The target is a DDE-type integrase/transposase/recombinase from Corynebacterium.

Target sequence: MPTTHLCGDITYLRTGQGWMYLATVIDLTTRMIVGWQISERMTTNLVEDALVMAHKAGYVAGNAIVHTDRGSQYTSKQFAAATCRMDVRLSLRSH

Starting nanobody, numbered sequentially along the chain: QVQLVESGGGLVQAGGSLRLSCAASRRSLSDYNVAWFRQAPGKEREFVAKISWDGSSTTYGDSVKGRFTISRDKGKNTVYLQMDSLKPEDTAVYYCAAGRGFSPSYRPEAYLYWGQGTQVTVSS

A model of the two together, with the target as the first chain:
């Protein structure tokens, strides 16, 4: 069932080869992780791809809200445009 | 979001060569592992070749090993599939796909973005 409320987050993992970054998208109703991506590079592409995964899998209702912190990946013009294309509203945590 | 566009397909005689290209719009492919898959009519999609995001790892399907070479350019914005010694059995629609992960996967489910495909036809 698609959700109208999601949360995006990044988990930082230290490994023997440096940092790994896990972007997740969580359905706030079910608490289920509905999208995720991992990379050796922490970029806006990473967080966008996690949301795209959830959207392509059918977990994201039209006009859904994704809540995030104000990390640079989420405040980027690229991410804002991606959310708009997916019919998702971006809600950034207040200052 | 990445839009992938394949090019370089066409009609070629058996024994000939083609070079397929996969390019991304709006983003570089430098973040992504890339794979080629193919699908002939009435058959399931078949893994052809894969290359890691940094170019350090390449792998080929058994039916194409020794004849096909996957590569990516310096800017990592374009991935190529050089196809030599083509056979009629290589006739298919060829798709490029891009995804993340520690290493490229032979499984289609690992790839988030797909091109629309390019037709390769090998006549006998």
């Amino acid at each position: 069932m698609p959700t109208t409320h999601l949360c995006g987050d990044i988990t930082y993992l230290r490994t023997g080869q440096g940092w790994m970054y896990l972007a997740t998208v969580i359905d706030l109703t079910t608490r289920m992780i509905v999208g995720w991506q991992i990379s050796e590079r922490m970029t806006t592409n990473l967080v966008e791809d996690a949301l795209v995964m959830a959207h392509k899998a059918g977990y994201v209702a039209g006009n859904a809200i994704v809540h995030t912190d104000r990390g640079s990946q989420y405040t980027s013009k690229q991410f804002a445009a991606a959310t708009c294309r997916m019919d998702v509203r971006l809600s950034l945590r207040s200052h | 979001q990445v839009q992938l566009v394949e090019s370089g397909g066409g009609l070629v005689q058996a024994g000939g060569s083609l070079r397929l290209s996969c390019a991304a719009s709006r983003r570089s492919l430098s973040d992504y592992n890339v794979a080629w898959f193919r699908q002939a009519p009435g058959k399931e999609r078949e893994f052809v070749a894969k290359i890691s995001w940094d170019g350090s790892s390449t792998t080929y399907g058994d039916s194409v090993k020794g004849r096909f070479t996957i590569s990516r350019d310096k800017g990592k914005n374009t991935v190529y599939l050089q196809m030599d010694s083509l056979k009629p059995e290589d006739t298919a629609v060829y798709y490029c796909a891009a995804g993340r992960g520690f290493s490229p996967s032979y499984r289609p489910e690992a790839y988030l973005y797909w091109g629309q495909g390019t037709q390769v036809t090998v006549s006998s």

Every structure and binding outcome here comes from computation rather than measurement.

## Round 1: R100S and L112R

In the binder's CDR3 loop, R100 forms a salt bridge with target D49, while L112 lies against target D49, V52 and M53. What happens to binding with R100S and L112R?

Predicted binding deteriorates sharply, and the starting design remains the baseline. No reliable pose emerges, but arginine may suit the nonpolar V52 and M53 poorly.

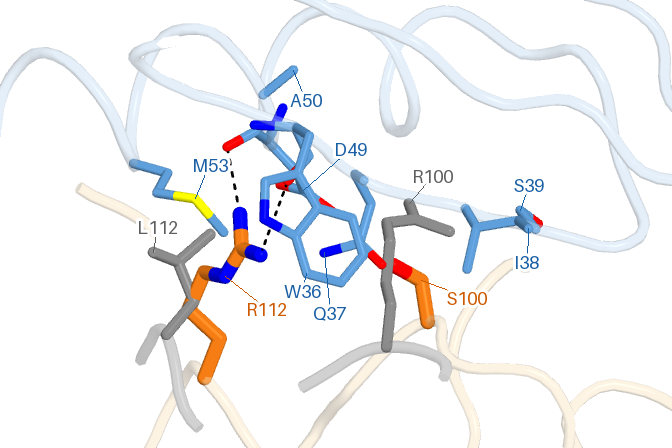
R100S and L112R near target Q37, D49 and M53, with old side chains gray, new ones orange and target residues blue. Throughout, dashed lines are the polar contacts of just the one model drawn; the text follows the consensus of the predictions, so the two can differ.

## Round 2: R27P and D31H

In CDR1, binder R27 pairs with target E48 and D49, and binder D31 with target R41. True or false: R27P with D31H binds less well than the baseline?

True, it is predicted to bind far less well. Its placement is uncertain, though removing two complementary charges is a plausible cause.

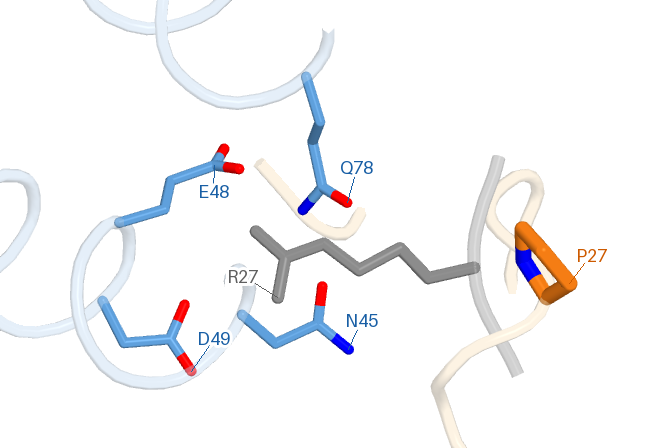
R27P overlaid on the baseline pose, near target N45, E48 and D49.

## Round 3: R27N and Y32W

Binder Y32 hydrogen-bonds to target D49, one of the acids that R27 also reaches. How do R27N and Y32W alter recognition of the target?

Modelled recognition worsens greatly, leaving no trustworthy contacts to inspect. Asparagine lacks arginine's charge and tryptophan lacks tyrosine's hydroxyl, so either could loosen the hold on this acidic patch.

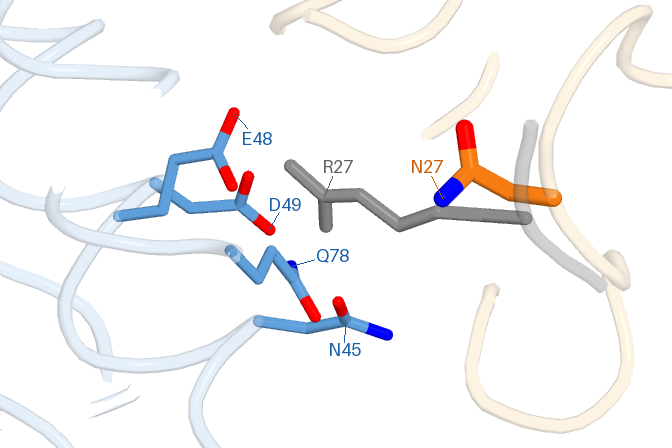
R27N overlaid on the baseline pose, beside target N45, E48 and D49.

## Round 4: Y32F and R100K

Binder Y32 and R100 both make polar contacts with target D49. Is a variant with Y32F and R100K expected to keep, gain or lose binding?

It is expected to lose a great deal, and its pose is unresolved. Both mutations look conservative, but phenylalanine cannot supply the hydrogen bond, and lysine may fit the surroundings poorly.

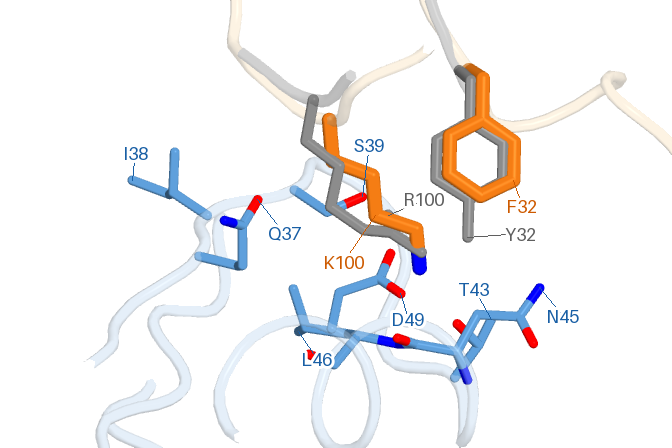
Y32F and R100K overlaid on the baseline pose, near target N45, L46 and D49.

## Round 5: D31N and F102M

Binder D31 forms a salt bridge with target R41, and binder F102 rests on target M20 and I38. Could D31N with F102M boost binding?

No, predicted binding falls, and the model finds no convincing arrangement. The lost charge, the lost aromatic ring or both may be responsible.

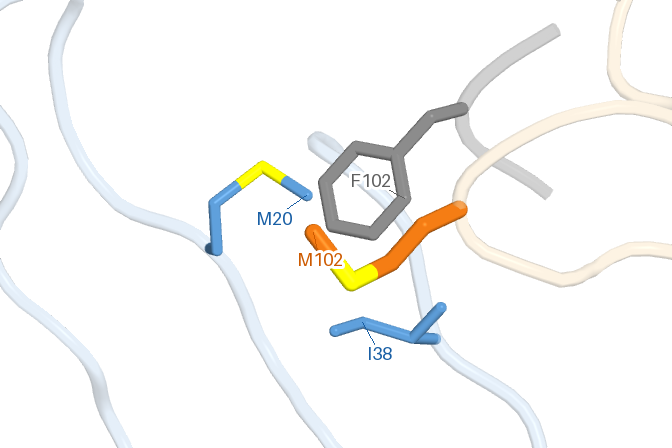
F102M beside target M20 and I38.

## Round 6: R27F and Y32G

Binder R27 and Y32 together engage N45, E48 and D49 on a target helix. Do R27F and Y32G weaken the interaction?

Yes, the computed interaction weakens. There is no dependable pose, but neither replacement offers a polar side chain to these residues, which probably matters.

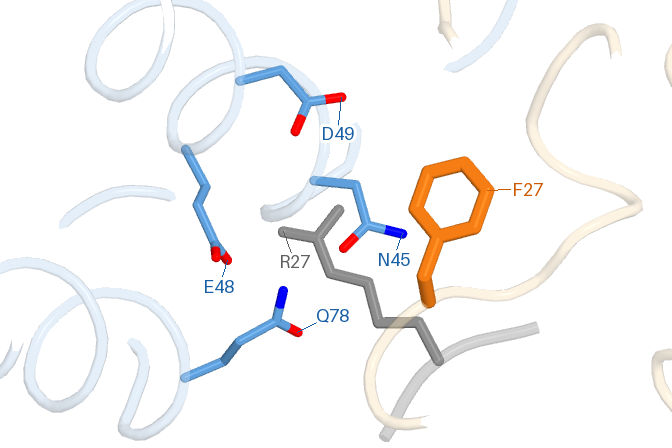
R27F near target N45, E48, D49 and Q78.

## Round 7: D31N and L112Y

Binder D31 contacts target R41 and N45, while binder L112 sits against target V52 and M53. What happens to binding with D31N and L112Y?

Predicted binding drops steeply, with no clear docking position. Neutralising D31 would remove its salt bridge, and tyrosine may be too bulky for the leucine's place.

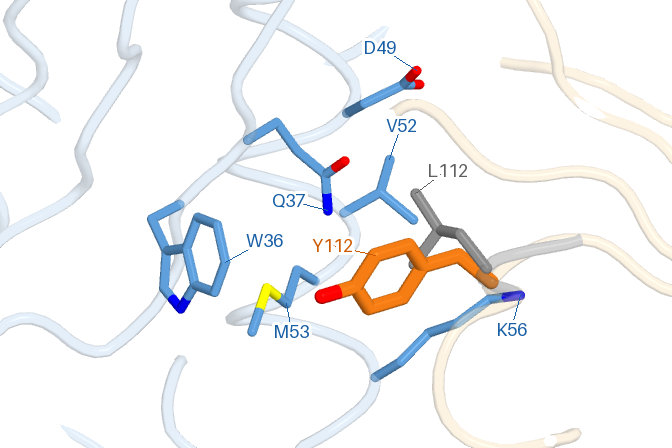
L112Y overlaid on the baseline pose, near target D49, V52, M53 and K56.

## Round 8: S30Q and W53R

Binder S30 only grazes target R41, whereas W53 in CDR2 leans against it. True or false: S30Q with W53R binds less well than the baseline?

True, predicted binding is weaker. The new contacts cannot be assigned, but an arginine at binder position 53 could repel target R41.

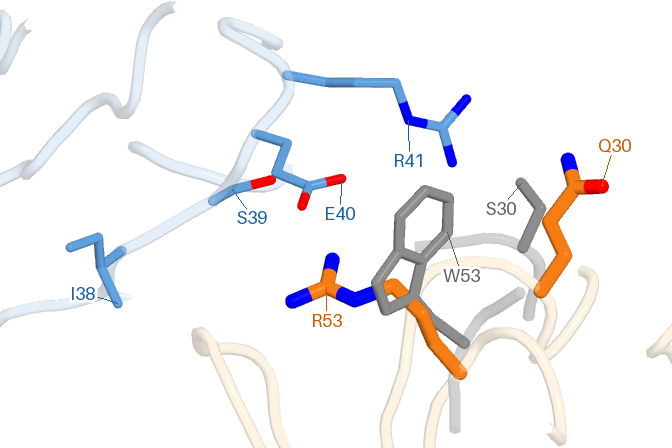
S30Q and W53R near target E40 and R41.

## Round 9: R100V and S103M

Besides pairing with target D49, binder R100 lies along target Q37, N45 and L46. Binder S103 has no consistent contact. How do R100V and S103M alter recognition?

Predicted recognition improves, and both mutations enter the baseline. V100 touches target Q37 and L46, and M103 brushes target W36. Elsewhere, binder D31 gains contact with target T43, Y32 with target N45, and W53 hydrogen-bonds to target E40. Binder R26 is no longer close to the like-charged target R85.

The salt bridge at position 100 is thus dispensable here. A compact nonpolar side chain may suit L46 better, though neither mutation is tested alone.

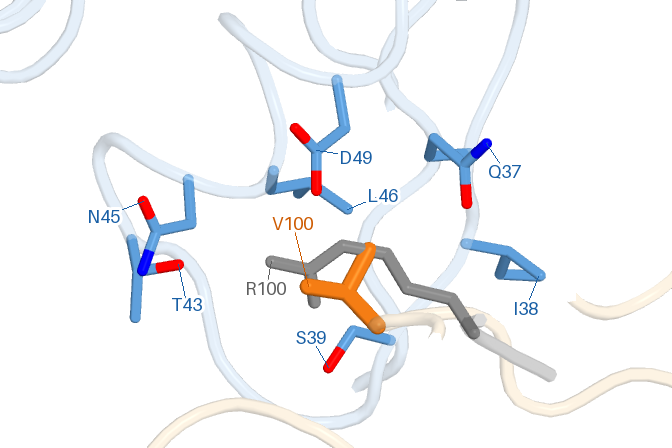
R100V among target Q37, N45, L46 and D49.

## Round 10: V100I and S105N

Binder V100 meets target Q37 and L46, while S105 has no lasting target contact. Should we expect V100I with S105N to keep, gain or lose binding?

A gain is predicted, and both are carried forward. I100 rests on target N45 and L46, N105 finds no steady partner, and binder D31 loses its contact with target T43. Isoleucine's extra carbon may fill the space better, although an indirect effect of N105 remains possible.

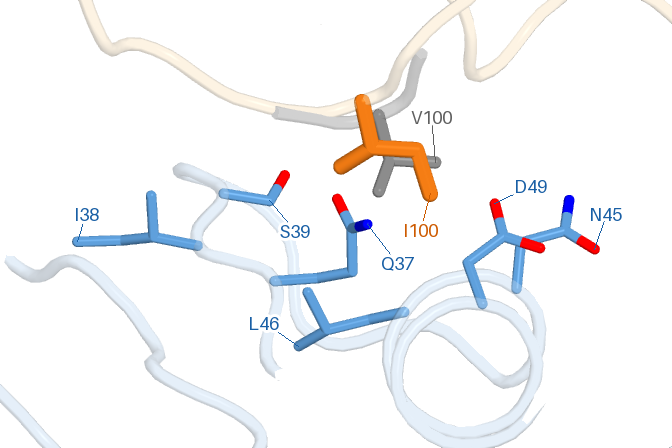
V100I near target Q37, N45 and L46.

## Round 11: Y32F and L112N

Binder Y32 touches target N45 and hydrogen-bonds to D49, while binder L112 covers target V52 and M53. Could Y32F with L112N strengthen binding?

No, predicted binding is much reduced, and no credible pose results. Likely costs are the missing hydroxyl and a polar amide facing a nonpolar patch.

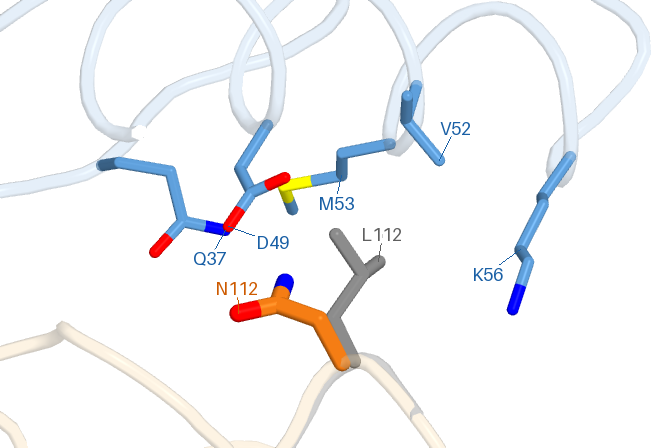
L112N overlaid on the baseline pose, beside target D49, V52 and M53.

## Round 12: R27V and Y32F

Binder R27 now pairs with target E48 and touches Q78, close to the positive R85. Binder Y32 still bonds to target D49. Do R27V and Y32F weaken the interaction?

Yes, the modelled interaction weakens severely, and the binder cannot be placed reliably. Any relief from repulsion by R85 seems outweighed by losing two polar contacts.

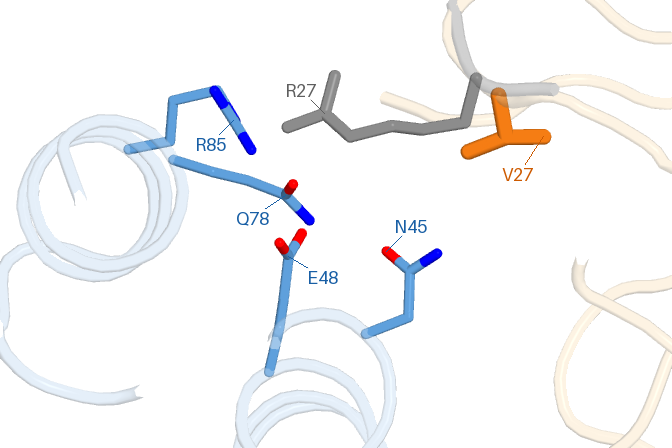
R27V overlaid on the baseline pose, near target E48, Q78 and R85.

## Round 13: R27P and F102G

Binder R27 holds target E48, and binder F102 lies on target M20. What happens to binding with R27P and F102G?

It deteriorates greatly in the prediction, with no settled pose. Beyond removing a charge and a ring, these mutations may disturb both loops, since proline restricts a backbone and glycine loosens it.

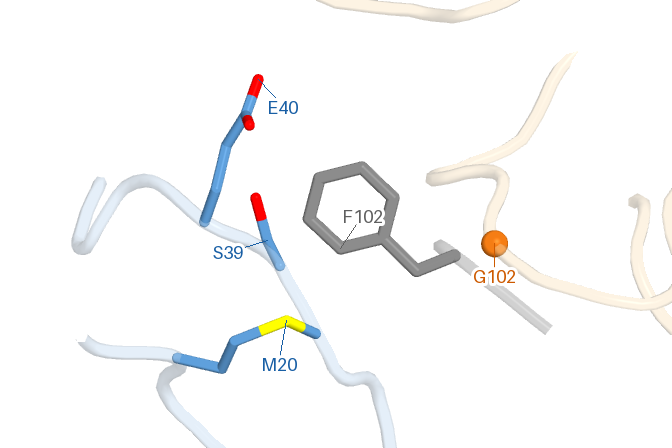
F102G overlaid on the baseline pose, near target M20, S39 and E40.

## Round 14: F102P and Y113W

Binder F102 contacts target M20, while binder Y113 hydrogen-bonds to target D49 and rests against V52. True or false: F102P with Y113W binds less well than the baseline?

True, predicted binding is far weaker. Yet P102 touches target M20 and I38, and W113 keeps the tyrosine's contacts while adding target K56. Binder Q1 loses target E48 and V52, and binder R27 shifts from target Q78 to N45 and D49. These contacts do not readily explain so large a loss.

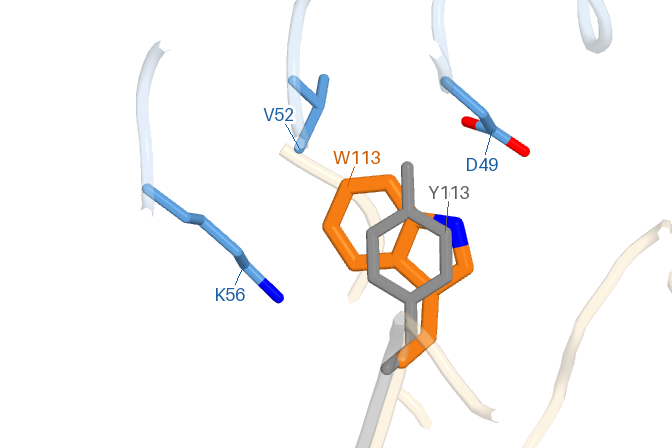
Y113W beside target D49, V52 and K56.

## Round 15: G101S and F102Y

Binder G101 makes only glancing contact with target Q37 and I38, and F102 sits on target M20. How do G101S and F102Y alter recognition?

Modelled recognition improves, and this variant becomes the baseline. S101 hydrogen-bonds to target Q37 and the backbone of I38. Y102 stays on M20 and forms a backbone-to-backbone hydrogen bond with I38, while binder D31 gains a hydrogen bond to target T43. The pair probably fastens CDR3 to the target strand, but their contributions cannot be separated.

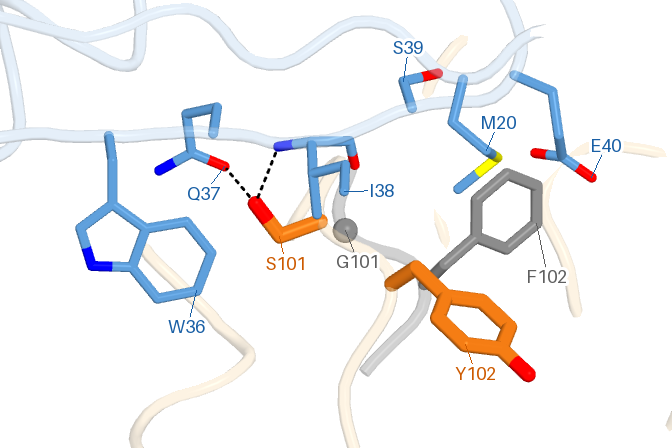
G101S and F102Y near target M20, Q37 and I38.

## Round 16: S30I and Y113L

Binder S30 skims target R41, and binder Y113 engages target D49 and V52. Is S30I with Y113L expected to keep, gain or lose binding?

A large loss is expected, so the baseline stands. I30 still scarcely reaches R41, and L113 makes no stable contact. Binder Q1 again loses its contacts and R27 shifts as in round 14. Losing the tyrosine's ring and hydrogen bond is the likelier cause.

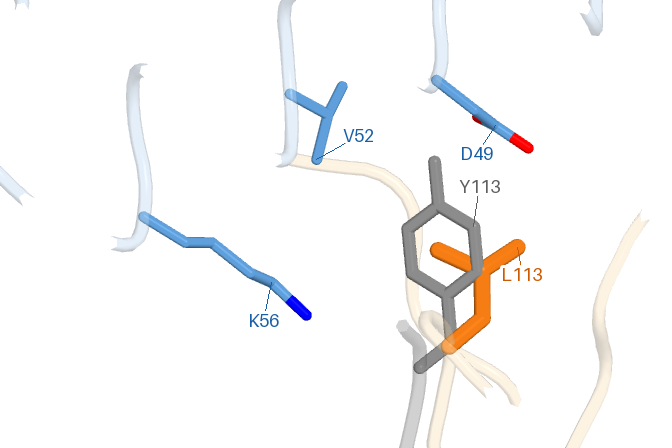
Y113L near target D49, V52 and K56.

## What the target wants

The best design comes from round 15 and carries R100I, G101S, F102Y, S103M and S105N relative to the start. Its predicted binding is far better, with moderate confidence in the modelled interface.

Final sequence: QVQLVESGGGLVQAGGSLRLSCAASRRSLSDYNVAWFRQAPGKEREFVAKISWDGSSTTYGDSVKGRFTISRDKGKNTVYLQMDSLKPEDTAVYYCAAGISYMPNYRPEAYLYWGQGTQVTVSS

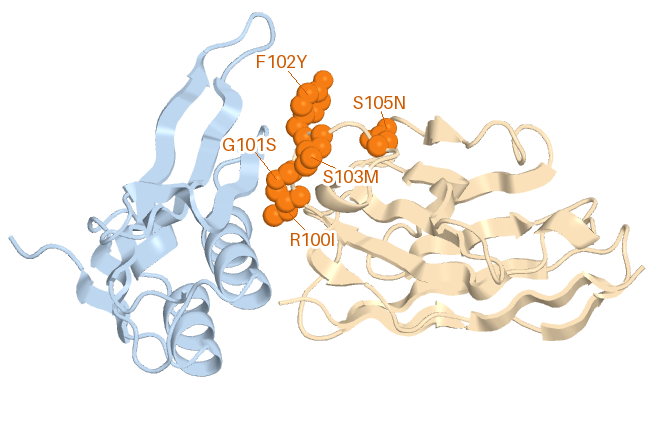
The final complex, with the target pale blue, the binder pale orange and side chains that differ from the start as orange spheres.

Along the target helix, the predictions favor a positive binder R27 for target E48, tyrosines at binder positions 32 and 113 to hydrogen-bond with target D49, and a nonpolar L112 against target V52 and M53. Around target R41, they favor an acidic D31 and an aromatic W53 on the binder.

The predicted gains all come from CDR3. They favor a branched nonpolar residue at 100 against target L46, a small hydrogen-bonding residue at 101 for target Q37 and I38, and an aromatic ring at 102 over target M20. Binder M103 ends up against target W36, while N105 has no evident role.

The predictions disfavor stripping the CDR1 charges, replacing either tyrosine that meets D49, removing the ring at 102, or putting a polar or bulky residue at 112. Because every round changes two residues, each of these single-position preferences remains an inference.